# Reading an antibody interface with the sulfur carrier protein ThiS

The starting design is an antibody Fv, with a heavy chain (HC) and a light chain (LC), modelled against ThiS from Bacteroidota.

Target sequence: MKIILNNREEVFEQDKITVNQLLELKSFSFKMLVIKLNGQLIKKTDYDTTFVQDGDDLMVLHLISGG

Starting design: VH: QVQLQESGPGLVKPSETLSLTCTVSGGSVDDEESLWGWIRQPPGKGLEWIGSILYDGQTNYNPSLKSRVTISVDTSKNQFSLKMNSMTAADTAVYYCARIHFILDEKHPGRLISYIDYWGQGTLVTVSS VL: QSALTQPPSVSGAPGQRVAISCTGSSANIGAYDNFHWYQQLPRTAPKLLIYGNSKRASGVPDRFSGSQSGTSASLVITGLQPEDEADYFCQSGDRSTESRVFGTGTKVTVL

The two are predicted to dock like this:
């Protein structure tokens, strides 16, 4: 699949993966994240049930304590 | 526009649990660009971070307090709360609730900048035997 | 517990310039490069003054300015006025704990 991740094109071998699977593939290990899929906020409890697929716009934002 | 008001007991006995509530007006605790936090200040001393909670229940706590602290949100009452176990005289302080606003960091893709943009008036909590 | 170090006090005459430093340990501050500043008038809650190193909050006069270099930040007050007499706290993050860290605080006295 080909998606926009943090305003840049990314290509994945998989056709469809969960938000959590994507975080693992990209080695995103930060404790607090704000995630938007096609402009919609995704709750942490939904990371395992929300799918990312071809043409999606995904924002994975690290919320740094203090700034 | 946003206003925050702390409520709870002003006096807590040693070893007991502090329970404070912050009531939010002029905004919603479900706000998608905010966290809700607690800070304390011992009389005549500096500010100490306690912790915060995000809209989806994610929490971040000061490591030195983490074992004793729980922050929660009640969306039906537009409130968030602090519980702190095992209070001692060293915990005597003014307790502030706060809104923490976050925005995109234009200099670092994939990061958010966050800062406290509204503070409550503060409530003095005295721990006394 | 880590903290950002500030001078305990600074003073100046009306119309003068004062500067407040905010310095962290290299282990904690080098990972975070965003500093915020809060003003606390006597017996009141703090309020936001500067965010994102140098951006003024709404209603803050331009005689207040902030900057960051490396692991340090600075708040500068020019044209010092009697109402500027307050405590000033910097704030940033501790990378090792991913938590917010306040500076030790600086009392500004107007002579």
């Amino acid at each position: 699949m080909k998606i926009i991740l943090n305003n840049r094109e990314e290509v994945f071998e998989q056709d469809k993966i969960t938000v959590n699977q994507l975080l693992e593939l990209k080695s995103f290990s930060f404790k607090m994240l704000v995630i938007k899929l096609n402009g919609q906020l995704i709750k942490k409890t939904d990371y395992d049930t929300t799918f990312v697929q071809d043409g999606d716009d995904l924002m994975v934002l690290h919320l740094i304590s203090g700034g | 526009q946003v206003q925050l008001q702390e409520s709870g007991p002003g006096l807590v006995k040693p070893s007991e649990t502090l329970s404070l509530t912050c009531t939010v007006s002029g905004g919603s605790v479900d706000d998608e660009e905010s966290l809700w936090g607690w800070i304390r200040q011992p009389p005549g001393k500096g500010l100490e971070w306690i912790g915060s909670i995000l809209y989806d229940g994610q929490t971040n706590y000061n490591p030195s307090l983490k074992s004793r602290v729980t922050i929660s949100v009640d969306t039906s009452k537009n409130q968030f709360s602090l519980k702190m176990n095992s209070m001692t005289a060293a915990d005597t302080a003014v307790y502030y609730c706060a809104r923490i606003h976050f925005i995109l960091d234009e200099k670092h893709p994939g990061r958010l900048i966050s800062y406290i943009d509204y503070w409550g008036q503060g409530t003095l909590v005295t721990v006394s035997s | 517990q880590s903290a950002l170090t500030q001078p305990p006090s600074v003073s100046g005459a009306p119309g003068q310039r004062v500067a407040i430093s905010c310095t962290g340990s290299s282990a904690n501050i080098g990972a975070y490069d965003n500093f915020h500043w809060y003003q606390q008038l006597p017996r009141t809650a703090p309020k936001l003054l500067i965010y994102g190193n140098s951006k003024r909050a709404s209603g803050v006069p331009d005689r207040f300015s902030g900057s960051q270099s490396g692991t340090s930040a600075s708040l500068v007050i020019t044209g010092l006025q009697p109402e500027d007499e307050a405590d000033y706290f910097c704030q940033s993050g501790d990378r090792s704990t991913e938590s917010r860290v306040f500076g030790t605080g600086t009392k500004v006295t107007v002579l």

Numbering is sequential along each chain. Binder residues carry HC or LC, and unprefixed residues belong to the target.

HC L35, HC L54, HC F102, HC L104 and HC L112 cover a hydrophobic patch formed by M32, V34, L61 and L63. CDR-H3 pairs its backbone with H62, while CDR-H2 reaches L41, K43 and K44. Both chains meet the target's C-terminal tail, I64 to G67.

All structures and outcomes here come from computation, and none from measurement. Each variant is compared with the parent, the best design up to that point.

## HC S114I

In CDR-H3, HC S114 hydrogen-bonds to the backbone of I64. How would HC S114I change the interaction with the target?

Result: It is predicted to weaken it greatly, and the parent stays. Isoleucine packs against L63, but the pose shifts, breaking hydrogen bonds from HC G110 to H62 and HC N60 to S65. A branched, nonpolar side chain probably fits poorly beside the tail's backbone.

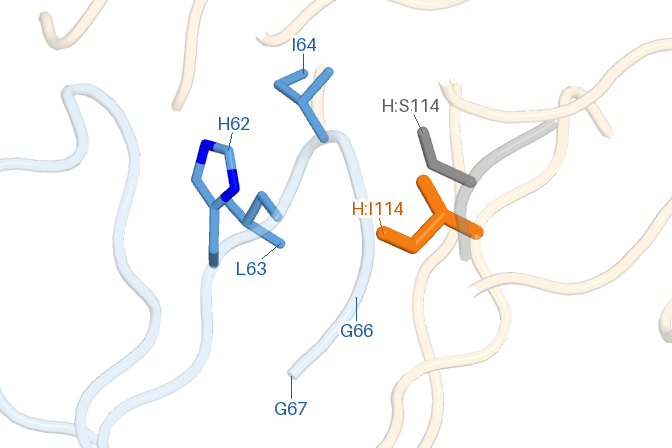
HC S114I is shown near H62, L63 and I64, with the old side chain gray, the new one orange and target residues blue. Throughout, dashed lines are the polar contacts of just the one model drawn; the discussion ignores those that don't recur across predictions.

## LC E98N

In CDR-L3, LC E98 lies against K31 and bonds through its backbone to S65. Does the LC E98N variant hold onto the target as well as before?

Result: Yes, about as well in the model, so the parent stays. Asparagine leaves K31 but keeps the S65 bond and adds one to that residue's backbone. The negative charge appears dispensable in this pose.

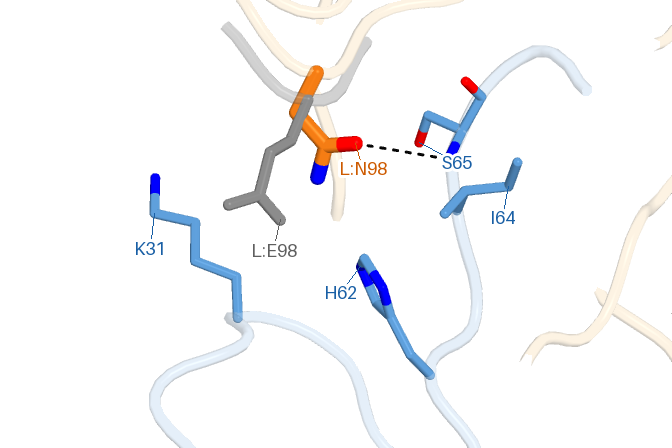
LC E98N is shown with K31, H62, I64 and S65.

## HC Y55F/I113L

HC Y55 in CDR-H2 rests on L41, and HC I113 in CDR-H3 grazes G67. Would HC Y55F/I113L help or hurt the interaction?

Result: Neither, by prediction, and neither substitution is kept. Phenylalanine still rests on L41, and leucine only brushes I64 and G67. These conservative changes seem to preserve what the old residues did.

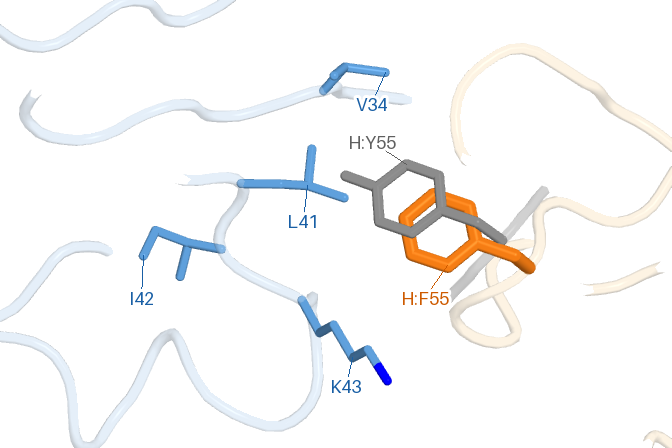
HC Y55F is shown with V34, L41, I42 and K43.

## HC R111Q

HC R111 in CDR-H3 packs against I64. What does HC R111Q mean for binding?

Result: Enhanced binding is predicted, and this variant becomes the parent. Glutamine keeps the I64 contact while the tail's contacts rearrange: HC S52 bonds to the G66 backbone and HC L35 meets G67, as the bonds from HC N60 to S65 and HC S114 to I64 disappear. A shorter, neutral side chain may let the tail settle more favorably.

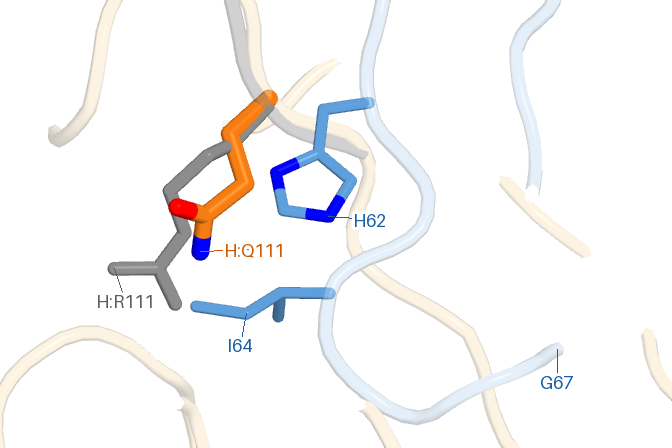
HC R111Q is shown with H62, I64 and G67.

## HC Q58N/F102W

HC Q58 in CDR-H2 touches M32 and K44 and bonds to the L33 backbone. HC F102 in CDR-H3 covers V34 and L63. How would HC Q58N/F102W change the interaction?

Result: It is expected to weaken it, so the parent stands. Asparagine bonds to K44 and the K31 backbone instead of L33. Tryptophan still covers V34 and L63, but HC L35 loses M32 and G67. Shorter reach or a bulkier ring could be responsible, and this pair cannot separate them.

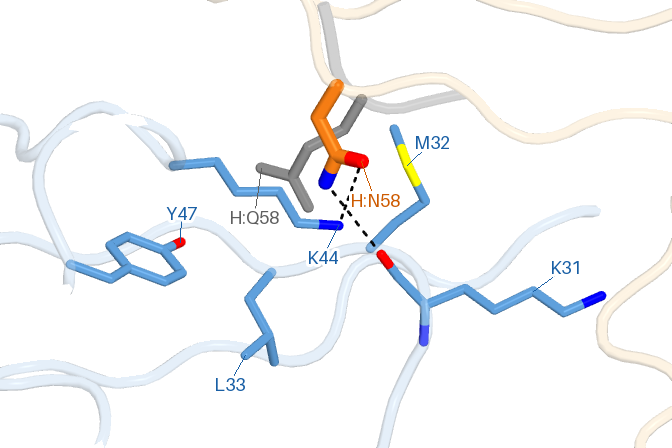
HC Q58N is shown with K31, M32, L33, K44 and Y47.

## HC K107E

HC K107 in CDR-H3 has no lasting contact with the target. Does the HC K107E variant hold on as well as before?

Result: No, it is predicted to hold on far less well and is dropped. Glutamate makes no steady contact either, yet CDR-H3 gains backbone bonds to G66 while HC L35 and HC S52 lose contacts. The charge reversal may act indirectly on the loop, but the contacts do not explain so large a loss.

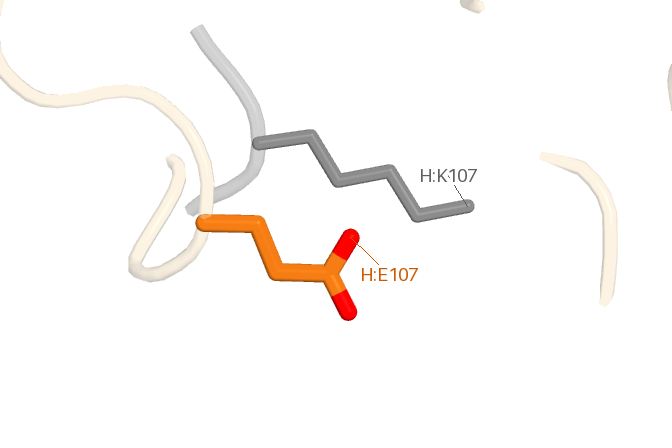
HC K107E is shown with no target residue close enough to draw.

## HC Y55Q

HC Y55 lays its ring against L41. Would HC Y55Q help or hurt?

Result: It is predicted to help, and it is carried forward. Glutamine only skims L41 and K43, while HC S52 gains a bond to the G67 backbone. With phenylalanine having offered no advantage in its pair, the ring appears unnecessary. A flexible polar residue may allow better seating, although local contacts do not account for the gain.

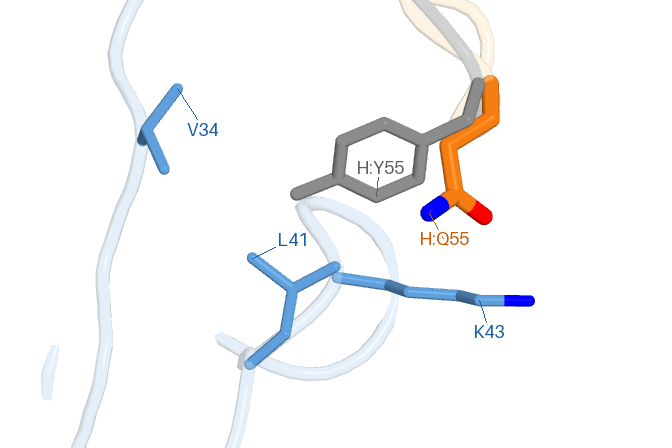
HC Y55Q is shown with V34, L41 and K43.

## LC R100S

In CDR-L3, LC R100 packs against S65 and bonds to the backbones of S65 and G67. What is the binding consequence of LC R100S?

Result: Predicted binding is essentially unaltered, and the parent remains. Serine makes only glancing contact with those residues, while LC Q91 picks up a bond to the G67 backbone. The tail seems able to find other polar partners.

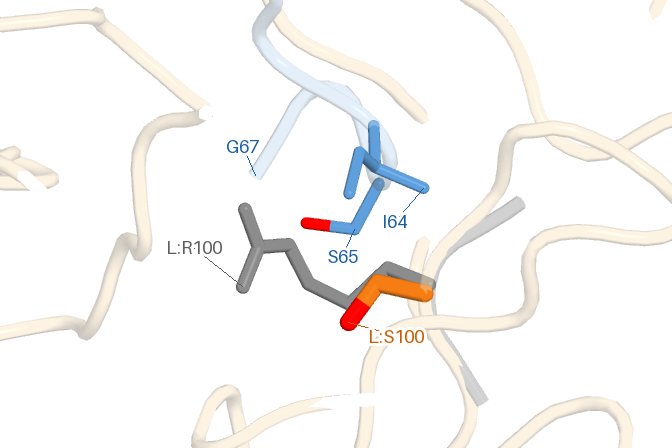
LC R100S is shown with I64, S65 and G67.

## HC I100E with LC R100S

HC I100 in CDR-H3 only brushes G67, while LC R100 bonds to the tail's backbone. How would HC I100E/LC R100S change the interaction?

Result: It is predicted to strengthen it, and both substitutions enter the parent. Glutamate bonds to S65 and the G66 backbone, and serine now bonds to the S65 backbone. HC L35 and framework residue HC W49 also pack against S65.

Since LC R100S alone changes little, the gain points to HC I100E, at least alongside that serine. A carboxylate can accept hydrogen bonds from the tail's hydroxyl and backbone amides, which isoleucine's side chain cannot.

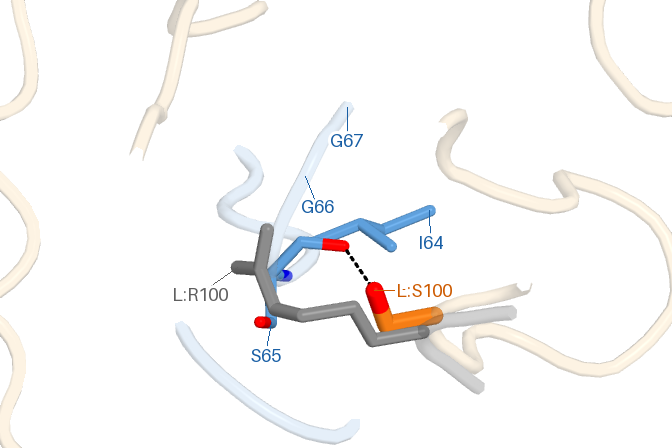
LC R100S is shown with I64, S65, G66 and G67.

## HC E33D/E106K

HC E33 in CDR-H1 grazes K36, and HC E106 in CDR-H3 has no steady target contact. Does the HC E33D/E106K variant hold on as well as before?

Result: Yes, about as well by prediction, leaving the parent unchanged. Aspartate still grazes K36, and lysine finds no partner. Both positions seem peripheral, though the neighboring HC K107E shows that lack of contact does not guarantee tolerance.

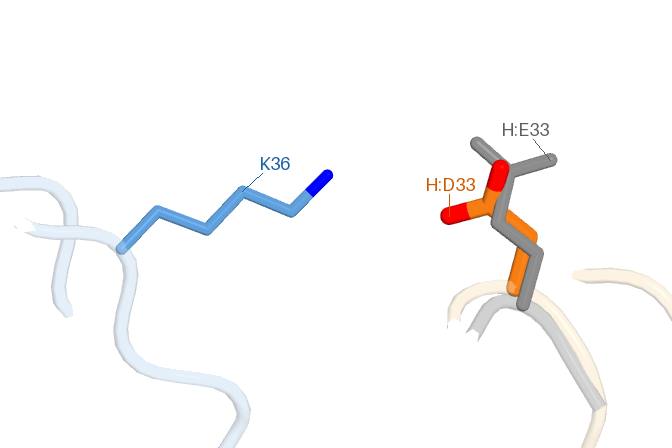
HC E33D is shown with K36.

## LC G93A

LC G93 in CDR-L3 forms a backbone-to-backbone hydrogen bond with G66. Would LC G93A help or hurt?

Result: Neither, really, in the model, and it is not kept. Alanine trades that bond for packing against I64, and LC H36 gains a bond to the G67 backbone. These changes may offset one another.

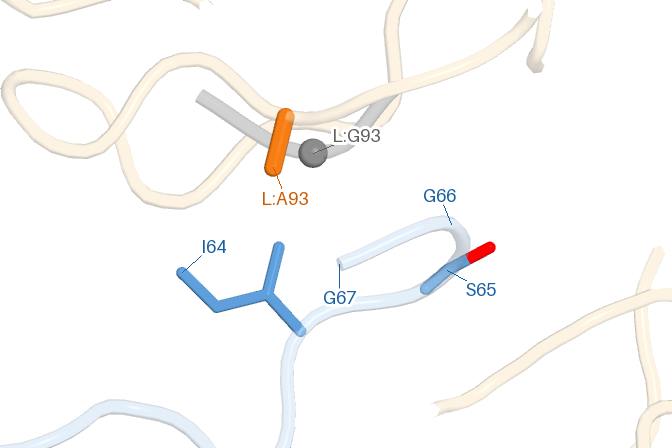
LC G93A is shown with I64, S65, G66 and G67.

## LC G93S

The parent still has LC G93 paired with the G66 backbone. What does LC G93S mean for binding?

Result: Computed binding is about the same, so glycine stays. Like alanine, serine packs against I64, and LC H36 again reaches G67. Small side chains seem tolerated, with no evident benefit from a hydroxyl.

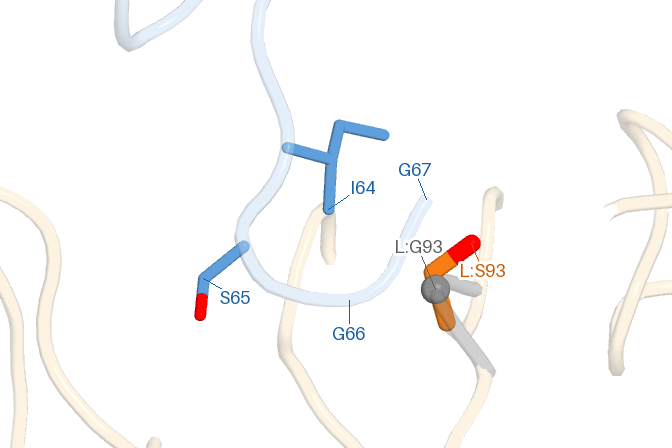
LC G93S is shown with I64, S65, G66 and G67.

## LC H36N

In CDR-L1, LC H36 lies against G66 and bonds to its backbone. How would LC H36N change the interaction?

Result: It is expected to change little and is not adopted. The smaller asparagine hardly reaches G66, but the HC S114 side chain now bonds to the I64 and G66 backbones, perhaps compensating.

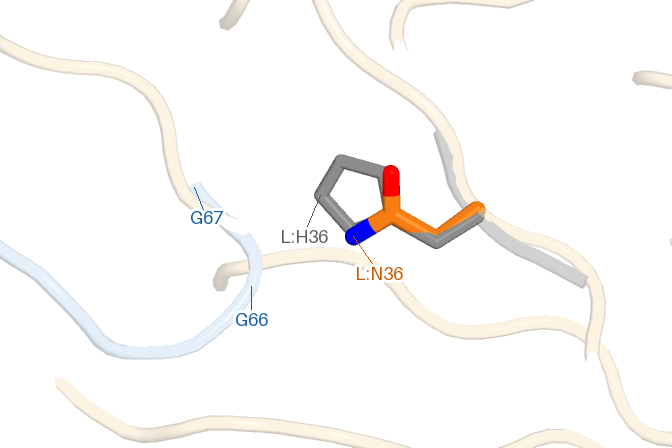
LC H36N is shown with G66 and G67.

## HC Q58F with LC E98Y

HC Q58 bonds to the L33 backbone and touches K44. In this parent, LC E98 bonds to H62 and the K31 backbone and packs against both residues and I64. Does the HC Q58F/LC E98Y variant hold on as well as before?

Result: No, its predicted hold is much weaker, and the parent stays. Phenylalanine packs against M32, L33, K44 and Y47, and tyrosine against F30, K31 and I64. The hydrogen bonds at both positions vanish, as does the one from HC E100 to G66. The added packing apparently cannot replace these polar contacts, though neither substitution can be blamed alone.

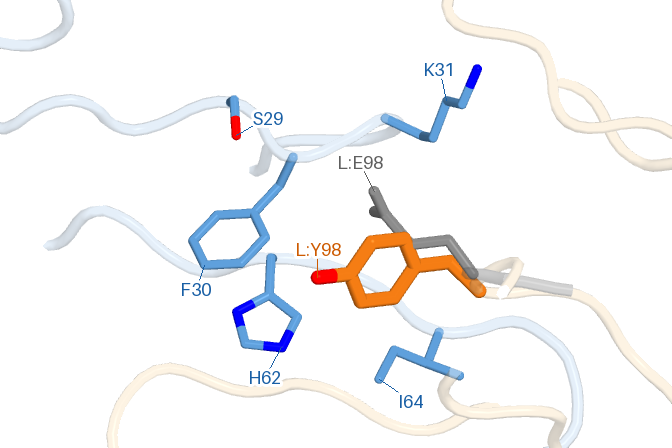
LC E98Y is shown with S29, F30, K31, H62 and I64.

## HC L104I

HC L104 in CDR-H3 packs against L61. Would HC L104I help or hurt?

Result: Neither, according to the prediction, so leucine stays. Isoleucine keeps the L61 contact, suggesting that either aliphatic shape suits this part of the patch.

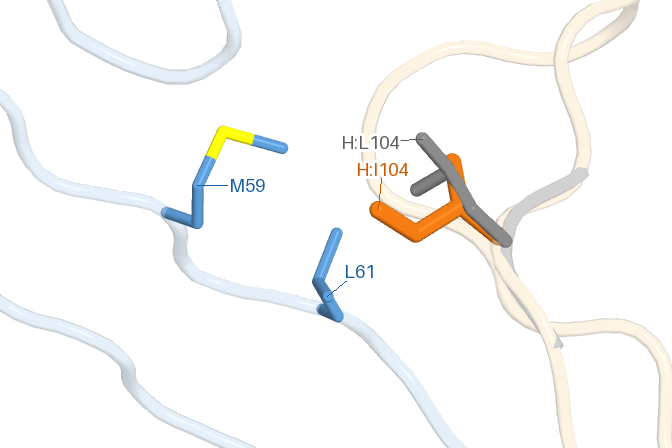
HC L104I is shown with M59 and L61.

## The final design and what ThiS asks of a binder

The best design overall carries HC Y55Q/I100E/R111Q and LC R100S. Its modelled interface is confident, and its predicted binding is far better than that of the starting design.

Final design: VH: QVQLQESGPGLVKPSETLSLTCTVSGGSVDDEESLWGWIRQPPGKGLEWIGSILQDGQTNYNPSLKSRVTISVDTSKNQFSLKMNSMTAADTAVYYCAREHFILDEKHPGQLISYIDYWGQGTLVTVSS VL: QSALTQPPSVSGAPGQRVAISCTGSSANIGAYDNFHWYQQLPRTAPKLLIYGNSKRASGVPDRFSGSQSGTSASLVITGLQPEDEADYFCQSGDRSTESSVFGTGTKVTVL

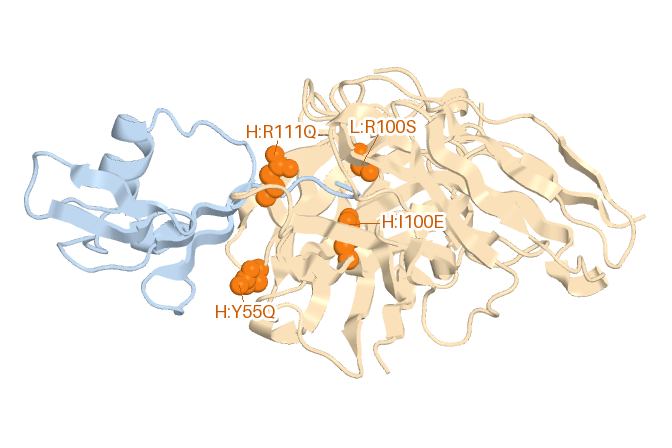
The final complex is shown with the target pale blue, the binder pale orange and side chains that differ from the start as orange spheres.

The predictions favor hydrophobic cover for M32, V34, L61 and L63, supplied by HC L35, HC L54, HC F102, HC L104 and HC L112. Around it, the favored design keeps backbone bonds from HC G110 and HC L112 to H62, and bonds from HC D56 and HC Q58 to the K44 and L33 backbones.

For the tail, the predictions favor polar partners: glutamate at HC 100, paired with serine at LC 100, and a small serine at HC 114. They also prefer neutral glutamine to arginine at HC 111 and to tyrosine at HC 55.

They argue against isoleucine at HC 114 and glutamate at HC 107, and against the combinations HC Q58N/F102W and HC Q58F/LC E98Y. Both pairs remove the bond to L33, which makes HC Q58 prudent to keep, although its role is never isolated.